Mutating a helical minibinder against ribosomal protein uS9

The target is uS9, a protein of the small ribosomal subunit: MAENQYYGTGRRKSSAARVFIKPGNGKIVINQRSLEQYFGRETARMVVRQPLELVDMVEKLDLYITVKGGGISGQAGAIRHGITRALMEYDESLRGELRKAGFVTRDARQVERKKVGLRKARRRPQFSKR

The starting binder has 74 residues: EKTLAELLRDMERGALEGDRKALIIAHVAIDAIADEKERQGSGGERRYYERLAELMLERYAELSHAMEERLRRQ

Predicted structure:
Amino acid sequence: MAENQYYGTGRRKSSAARVFIKPGNGKIVINQRSLEQYFGRETARMVVRQPLELVDMVEKLDLYITVKGGGISGQAGAIRHGITRALMEYDESLRGELRKAGFVTRDARQVERKKVGLRKARRRPQFSKR
Amino acid sequence: EKTLAELLRDMERGALEGDRKALIIAHVAIDAIADEKERQGSGGERRYYERLAELMLERYAELSHAMEERLRRQ
């Protein structure tokens, strides 16, 4: 049986990423290239590392990532999203910190409930259909 | 919760103090504003916030390089 791997997917704009993580020493491979080879732009590399830096796991995990579609910024965002979800699979206790920092995508049902009484809140519609 | 002004102050404070986590949190919040503007159909506002987030990352990178250079000199 293979060593445990933890998995997450991420999307941003037209980009999609698949992220596999396992215990390791900080290796990040994207489409069979190193992080530095894949993203020449430093800001994109910083975006990719953000969730790992937040929870102090940069040098503790190896990441194997495939990404496709979109441009550089979309791909970096998709990877960040996938890393966040993989981290929560790896260690559920990280969810709180990741959520407080804003890396966890909002639950669509939660957003709709919190937006009750939108722009027309002071006006009550009449249901005269019956 | 936090206003844009508060987020920018958090970014600046984090950069000056070398607080990487504070910078990350502020950047993610600005990115989330851009995403919300896109969902609302406000493409011009999305571009504005995306550009702001990118400038903040560039500022953070500059500060990180300056800190590394200072340590090398010491």

Every structure and outcome here comes from computer prediction, not from an assay.

The binder rests on its second and third helices. On helix 2, I24, I25 and V28 lie against a patch including target Q50, A101 and F103, and H27 hydrogen-bonds to target Q50. Around them, R20, K21, D31 and D35 form salt bridges with target E53, D56, R80 and R12, respectively. Helix 3 runs along target E42, T43 and M46. Mutations are always in the binder, and each mutant is built from the best design so far, called the template.

Does H27→Y + V28→M + E50→R damage the predicted interface?

Result: Yes, predicted binding suffers, and the template stays. In a shifted pose, Y27 trades a hydrogen bond to target Q50 for packing on target V47 and Q50. M28 moves from target G102 and F103 to R80 and A101. Position 50, on helix 3, loses its salt bridges to target R12 and K13 and now faces them with a like charge. Any of these could contribute.

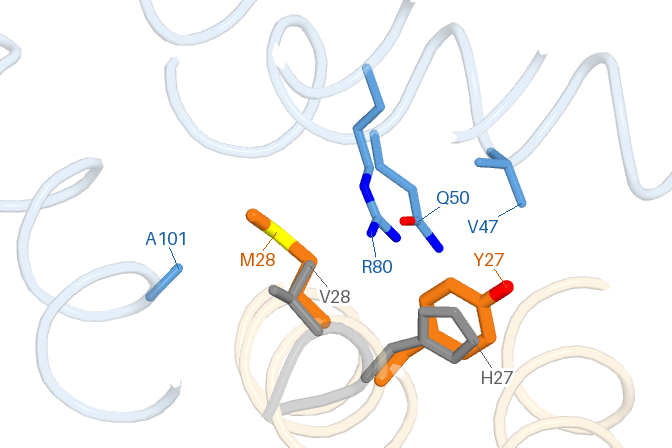
V28→M and H27→Y near target V47, Q50, R80 and A101, with old side chains gray, new ones orange and target residues blue. Only one of the repeated predictions is pictured each time, with dashes for its possible hydrogen bonds; the description keeps to bonds found in a majority of the models.

If only improvements are worth keeping, does V28→M + R46→K + E50→R qualify?

Result: It qualifies; predicted binding goes up, and this becomes the template. The longer M28 again reaches target R80 and A101, while R50 remains near target R12. On helix 3, R46 sat close to target K13, and K46 stays clear, perhaps easing repulsion. Comparison with the previous mutant suggests that K46 helps, Y27 hurts, or both.

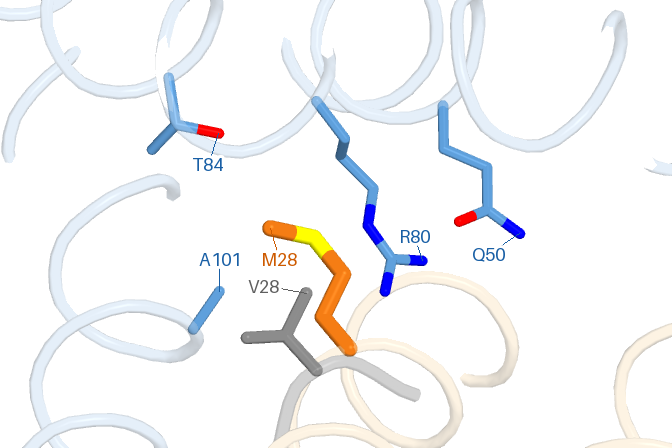
V28→M beside target Q50, R80, T84 and A101.

True or false: with H27→Y + I33→R + H65→K, modelled binding falls below the template's.

Result: True, it is predicted to bind less well, in a different pose. Y27 packs on target V47 and Q50 but lacks histidine's hydrogen bonds to target Q50 and R80. R33, on helix 2, leaves target A108. K65, on helix 3, gives up a hydrogen bond to target E42 and packing on E42 and M46.

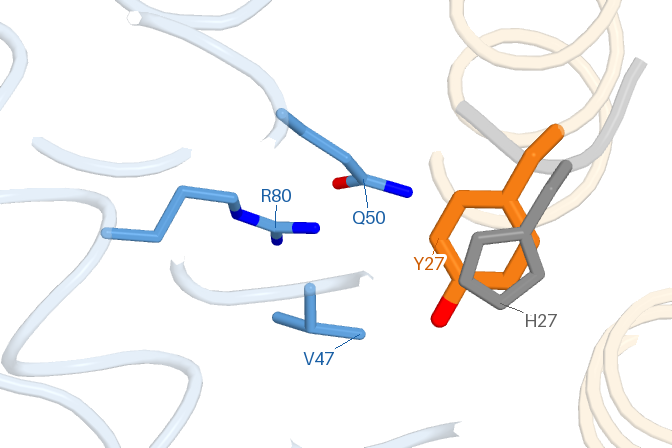
H27→Y beside target V47, Q50 and R80.

Following E12→I + R20→K + E36→Y, how does the binder compare with the template?

Result: It is predicted to bind worse. Position 12, on helix 1, is off the interface, and position 36, on helix 2, touches target R109 either way. K20 loses the salt bridge to target E53, a plausible cost of lysine's shorter reach.

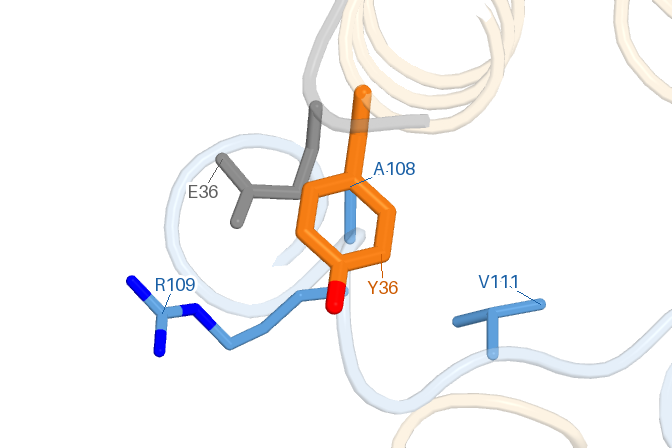
E36→Y beside target A108, R109 and V111.

Should D35→N + R51→Y + M56→P be considered a downgrade?

Result: Yes, a large predicted downgrade, with no reliable placement on the target. N35 removes the charge that paired with target R12. Proline replaces a methionine that touched target F127 and may disrupt helix 3, since it lacks a backbone amide hydrogen. R51 had no regular partner.

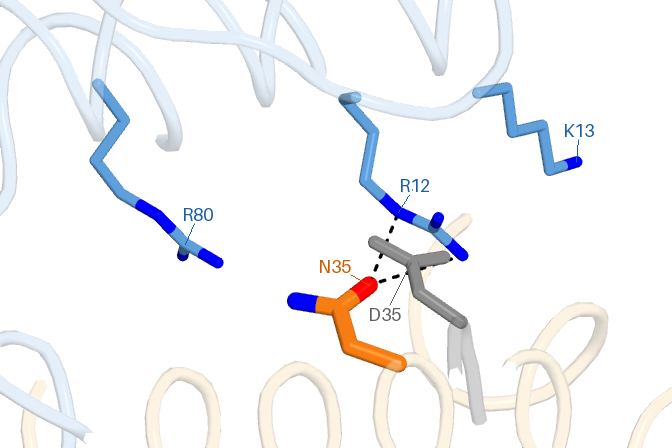
D35→N with target R12, K13 and R80.

Would R9→F + K21→L + E36→Q harm the modelled interface?

Result: Yes, predicted binding suffers badly, and the binder's position becomes uncertain. K21 lay against target L54 and paired with target D56, a salt bridge leucine cannot make. That seems the likeliest cost, though E36 touched target R109 and the exposed R9 of helix 1 changes too.

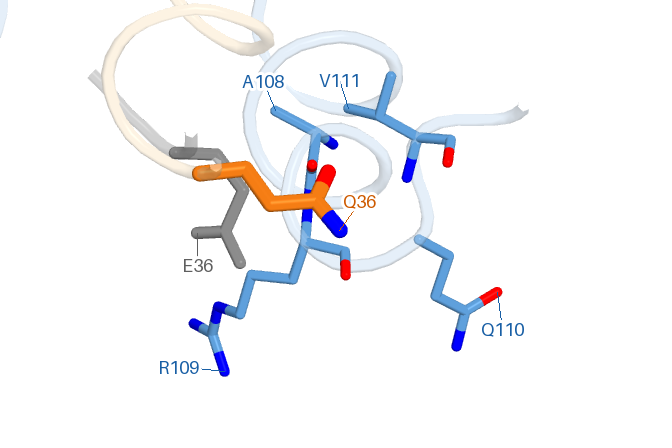
E36→Q overlaid on the template's pose, near target A108, R109, Q110 and V111.

Does A15→P + E17→F + R59→A qualify as an improvement?

Result: It doesn't; predicted binding drops sharply. P15 loses alanine's contact with target F127, A59 loses a glancing one with target K129, and position 17 stays unengaged. These small losses hardly explain the drop; proline may distort helix 1.

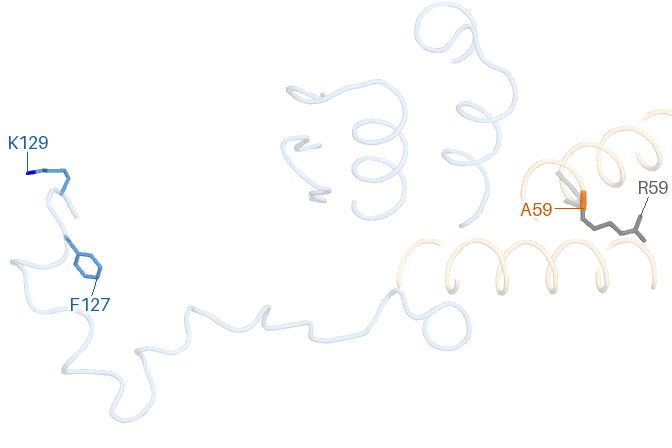
R59→A near target F127 and K129.

True or false: M28→Y + Y48→V weakens predicted binding.

Result: True, it binds less well in the model. Y28 keeps target R80, leaves A101, and adds F103 and a hydrogen bond to H81. V48, on helix 3, no longer brushes target L118. The pose shifts and Y60 loses a hydrogen bond to target E53, so the rigid ring may fit less easily than flexible methionine.

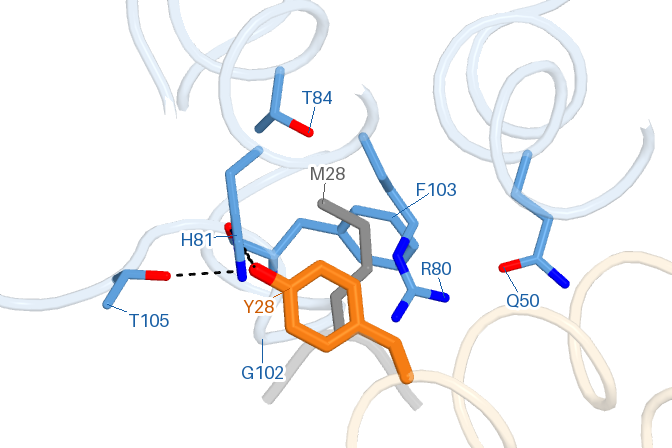
M28→Y among target residues including R80, H81 and F103.

How does R59→W + S64→T compare with the template?

Result: It is expected to bind worse. On helix 3, W59 swaps a faint contact with target K129 for packing on target R123 and P125, and T64 sits more firmly than serine on target M46. The pose shifts, but these added contacts do not explain the decline.

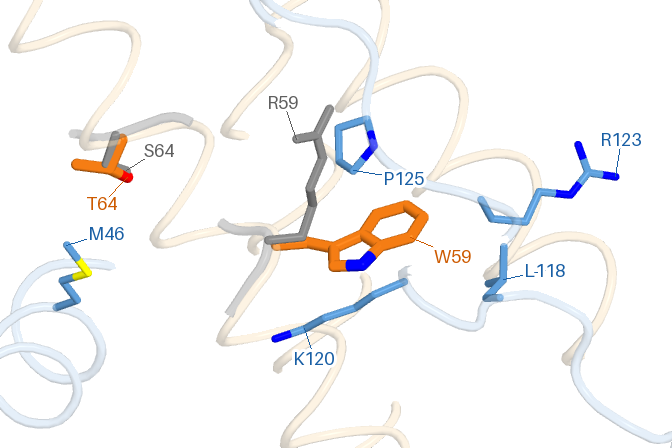
R59→W and S64→T near target M46, R123 and P125.

Is L16→E + H27→W a step down from the template?

Result: No, a predicted upgrade, and it becomes the template. W27 replaces hydrogen bonds to target Q50 and R80 with packing across target V47, Q50 and R80, while Y60 now hydrogen-bonds to target Q50. E16, on helix 1, loses only a light touch on target Q126. Tryptophan's broad ring may cover this surface better than histidine or tyrosine, though its effect is not isolated.

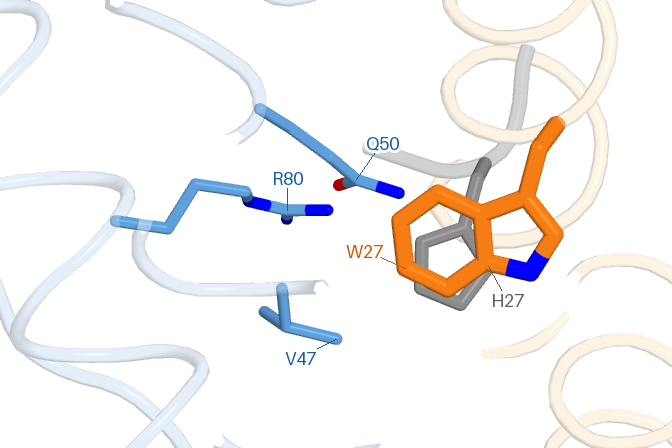
H27→W beside target V47, Q50 and R80.

Does M28→L + E38→T + E58→R damage the predicted interface?

Result: No, predicted binding holds, but without a gain the template stays. L28 keeps target F103 and loses A101, so another nonpolar side chain seems tolerable. T38, on helix 2, drops a marginal contact with target K13, and position 58, on helix 3, has no partner either way.

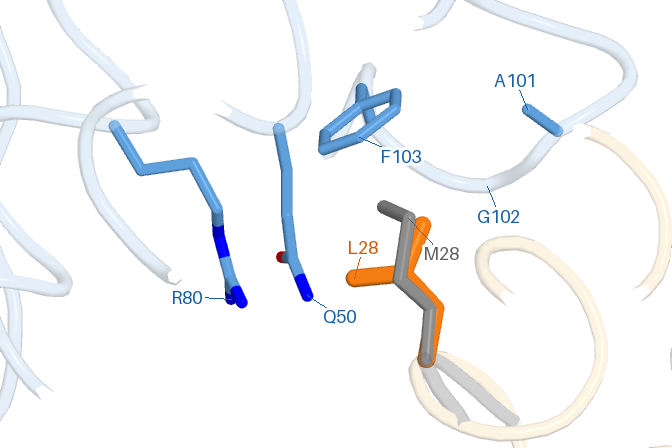
M28→L near target R80, A101 and F103.

Does I24→V + L57→W count as an improvement?

Result: It doesn't; predicted binding falls steeply, and no dependable pose emerges. I24 rested on target Q50 and E53, and L57, on helix 3, on target T43 and V47. Valine may underfill the first site, or tryptophan may crowd the second.

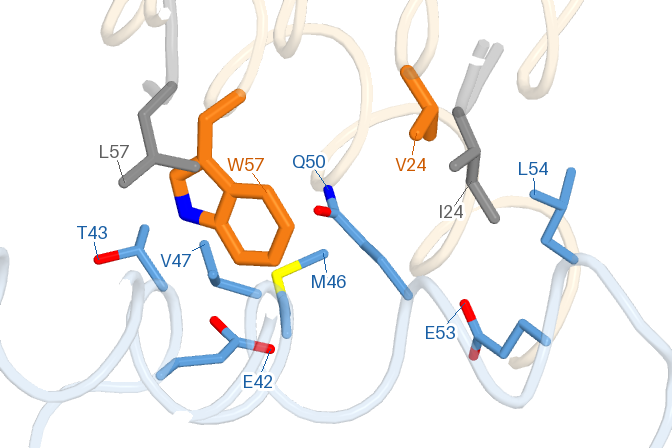
L57→W and I24→V overlaid on the template's pose, near target T43, V47, Q50 and E53.

True or false: with R39→E + E58→K, the binder is expected to bind less well.

Result: False; predicted binding is about the same, and the template stays. Neither position, on helices 2 and 3 respectively, engages the target before or after, which probably explains why reversing both charges matters little.

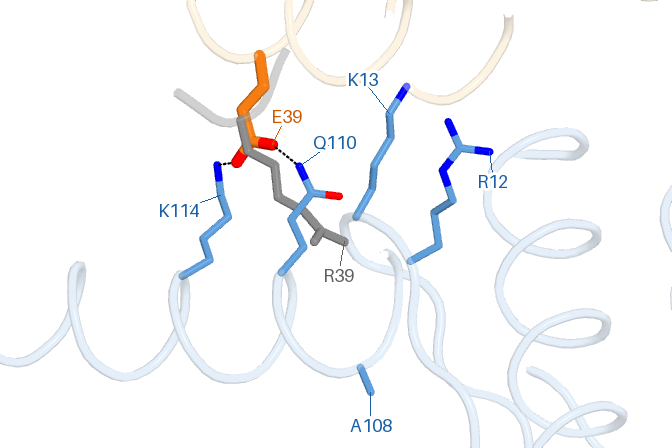
R39→E with target R12, K13, Q110 and K114.

Following I24→L + E38→D, how does the binder fare?

Result: It is predicted to bind far worse. L24 keeps target Q50 but trades E53 for L54, which binder I25 stops touching. D38 grazes target K13 just as glutamate did. Leucine matches isoleucine in size but branches differently, so shape at position 24 may matter.

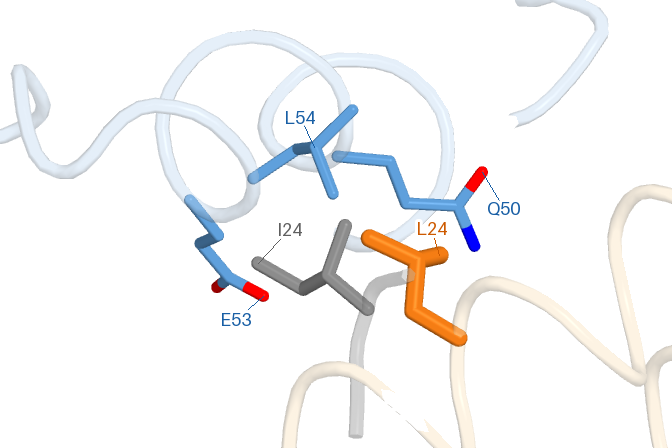
I24→L beside target Q50, E53 and L54.

Should L23→M + I33→R be considered a downgrade?

Result: No, a large predicted upgrade, and both mutations enter the template. Neither helix 2 position holds a contact with the target, before or after. As the pose shifts, K21 hydrogen-bonds to the backbone of target L54, H65 packs on target E42, and W27 exchanges packing on target V47 and Q50 for a hydrogen bond to Q50. The benefit is presumably indirect, and R33 also appeared in a mutant that ranked worse.

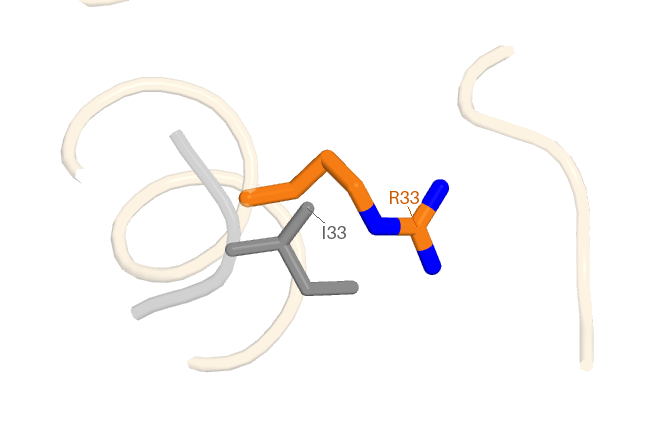
I33→R, with no target residue close enough to be drawn.

Would I24→V + L57→N harm the modelled interface?

Result: Yes, predicted binding suffers severely, leaving the pose unresolved. I24 now lies on target Q50 and F103, and valine shortens it. Polar N57 replaces the leucine covering target T43 and V47. Both mutants that change L57 also carry V24, so the effects cannot be separated.

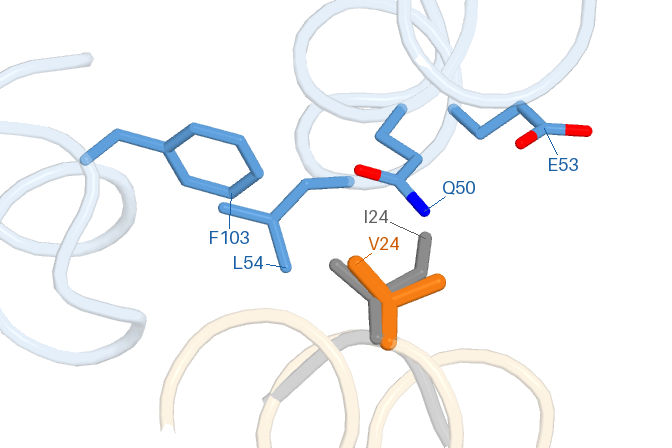
I24→V overlaid on the template's pose, near target Q50, E53, L54 and F103.

Does I24→Q + D35→E + E58→Q qualify as a gain?

Result: It doesn't; predicted binding goes far down. Q24 keeps target Q50 and hydrogen-bonds to E53 but leaves F103, and W27 loses its hydrogen bond to target Q50. E35 preserves the salt bridge to target R12, and Q58 loses only a faint contact with target T43. The polar residue at 24 is the likeliest cause.

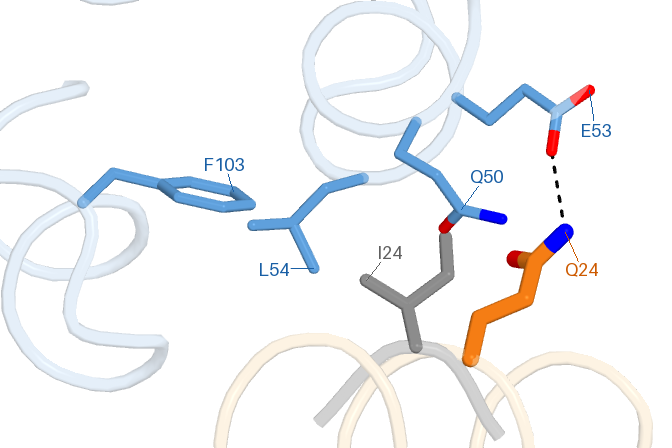
I24→Q beside target Q50, E53, L54 and F103.

True or false: D31→H + D35→R + A61→L lowers predicted binding.

Result: True, by a wide margin, and the model cannot place the binder with confidence. D31 paired with target R12 and R80, and D35 with R12. Both negative charges disappear, and R35 would probably repel the target's arginines. On helix 3, L61 may also crowd target M46, where alanine fitted.

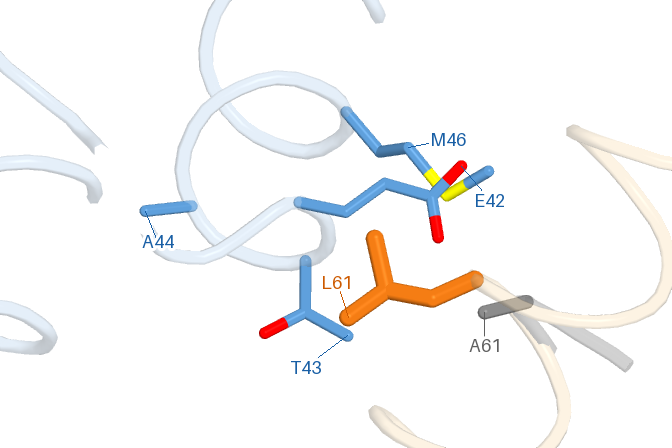
A61→L overlaid on the template's pose, near target E42, T43, A44 and M46.

The best design carries L16→E + L23→M + H27→W + V28→M + I33→R + R46→K + E50→R. It ranks far above the start, with a confidently predicted interface: EKTLAELLRDMERGAEEGDRKAMIIAWMAIDARADEKERQGSGGEKRYYRRLAELMLERYAELSHAMEERLRRQ

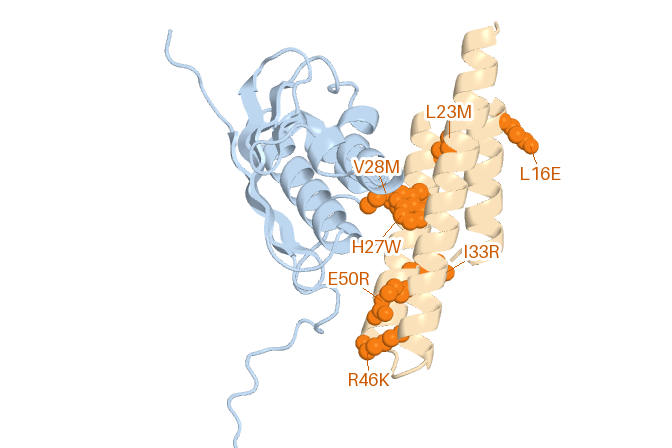
The final complex, with the target pale blue, the binder pale orange and side chains that differ from the start as orange spheres.

What does this target want from a binder? Mutations always came in groups, so each preference is an inference. The predictions favor a nonpolar center on helix 2: isoleucine at 24 against target Q50 and F103, I25 against A101, tryptophan at 27 beside Q50, and methionine or leucine at 28 by F103. Around it, they favor complementary charges: D31 and D35 for target R12 and R80, K21 for target D56 and E97, and R20 near target E53. On helix 3, they favor keeping L57 on target T43 and V47, Y60 and a small A61 on target M46, and H65 hydrogen-bonded to target E42.

They disfavor replacing I24, even conservatively, removing the charges at 21, 31 or 35, placing tyrosine at 27 or 28, and putting proline in a helix. Positions 39 and 58 appear tolerant of charge changes. Extra contacts alone do not ensure better predicted binding, and residues away from the interface can still matter.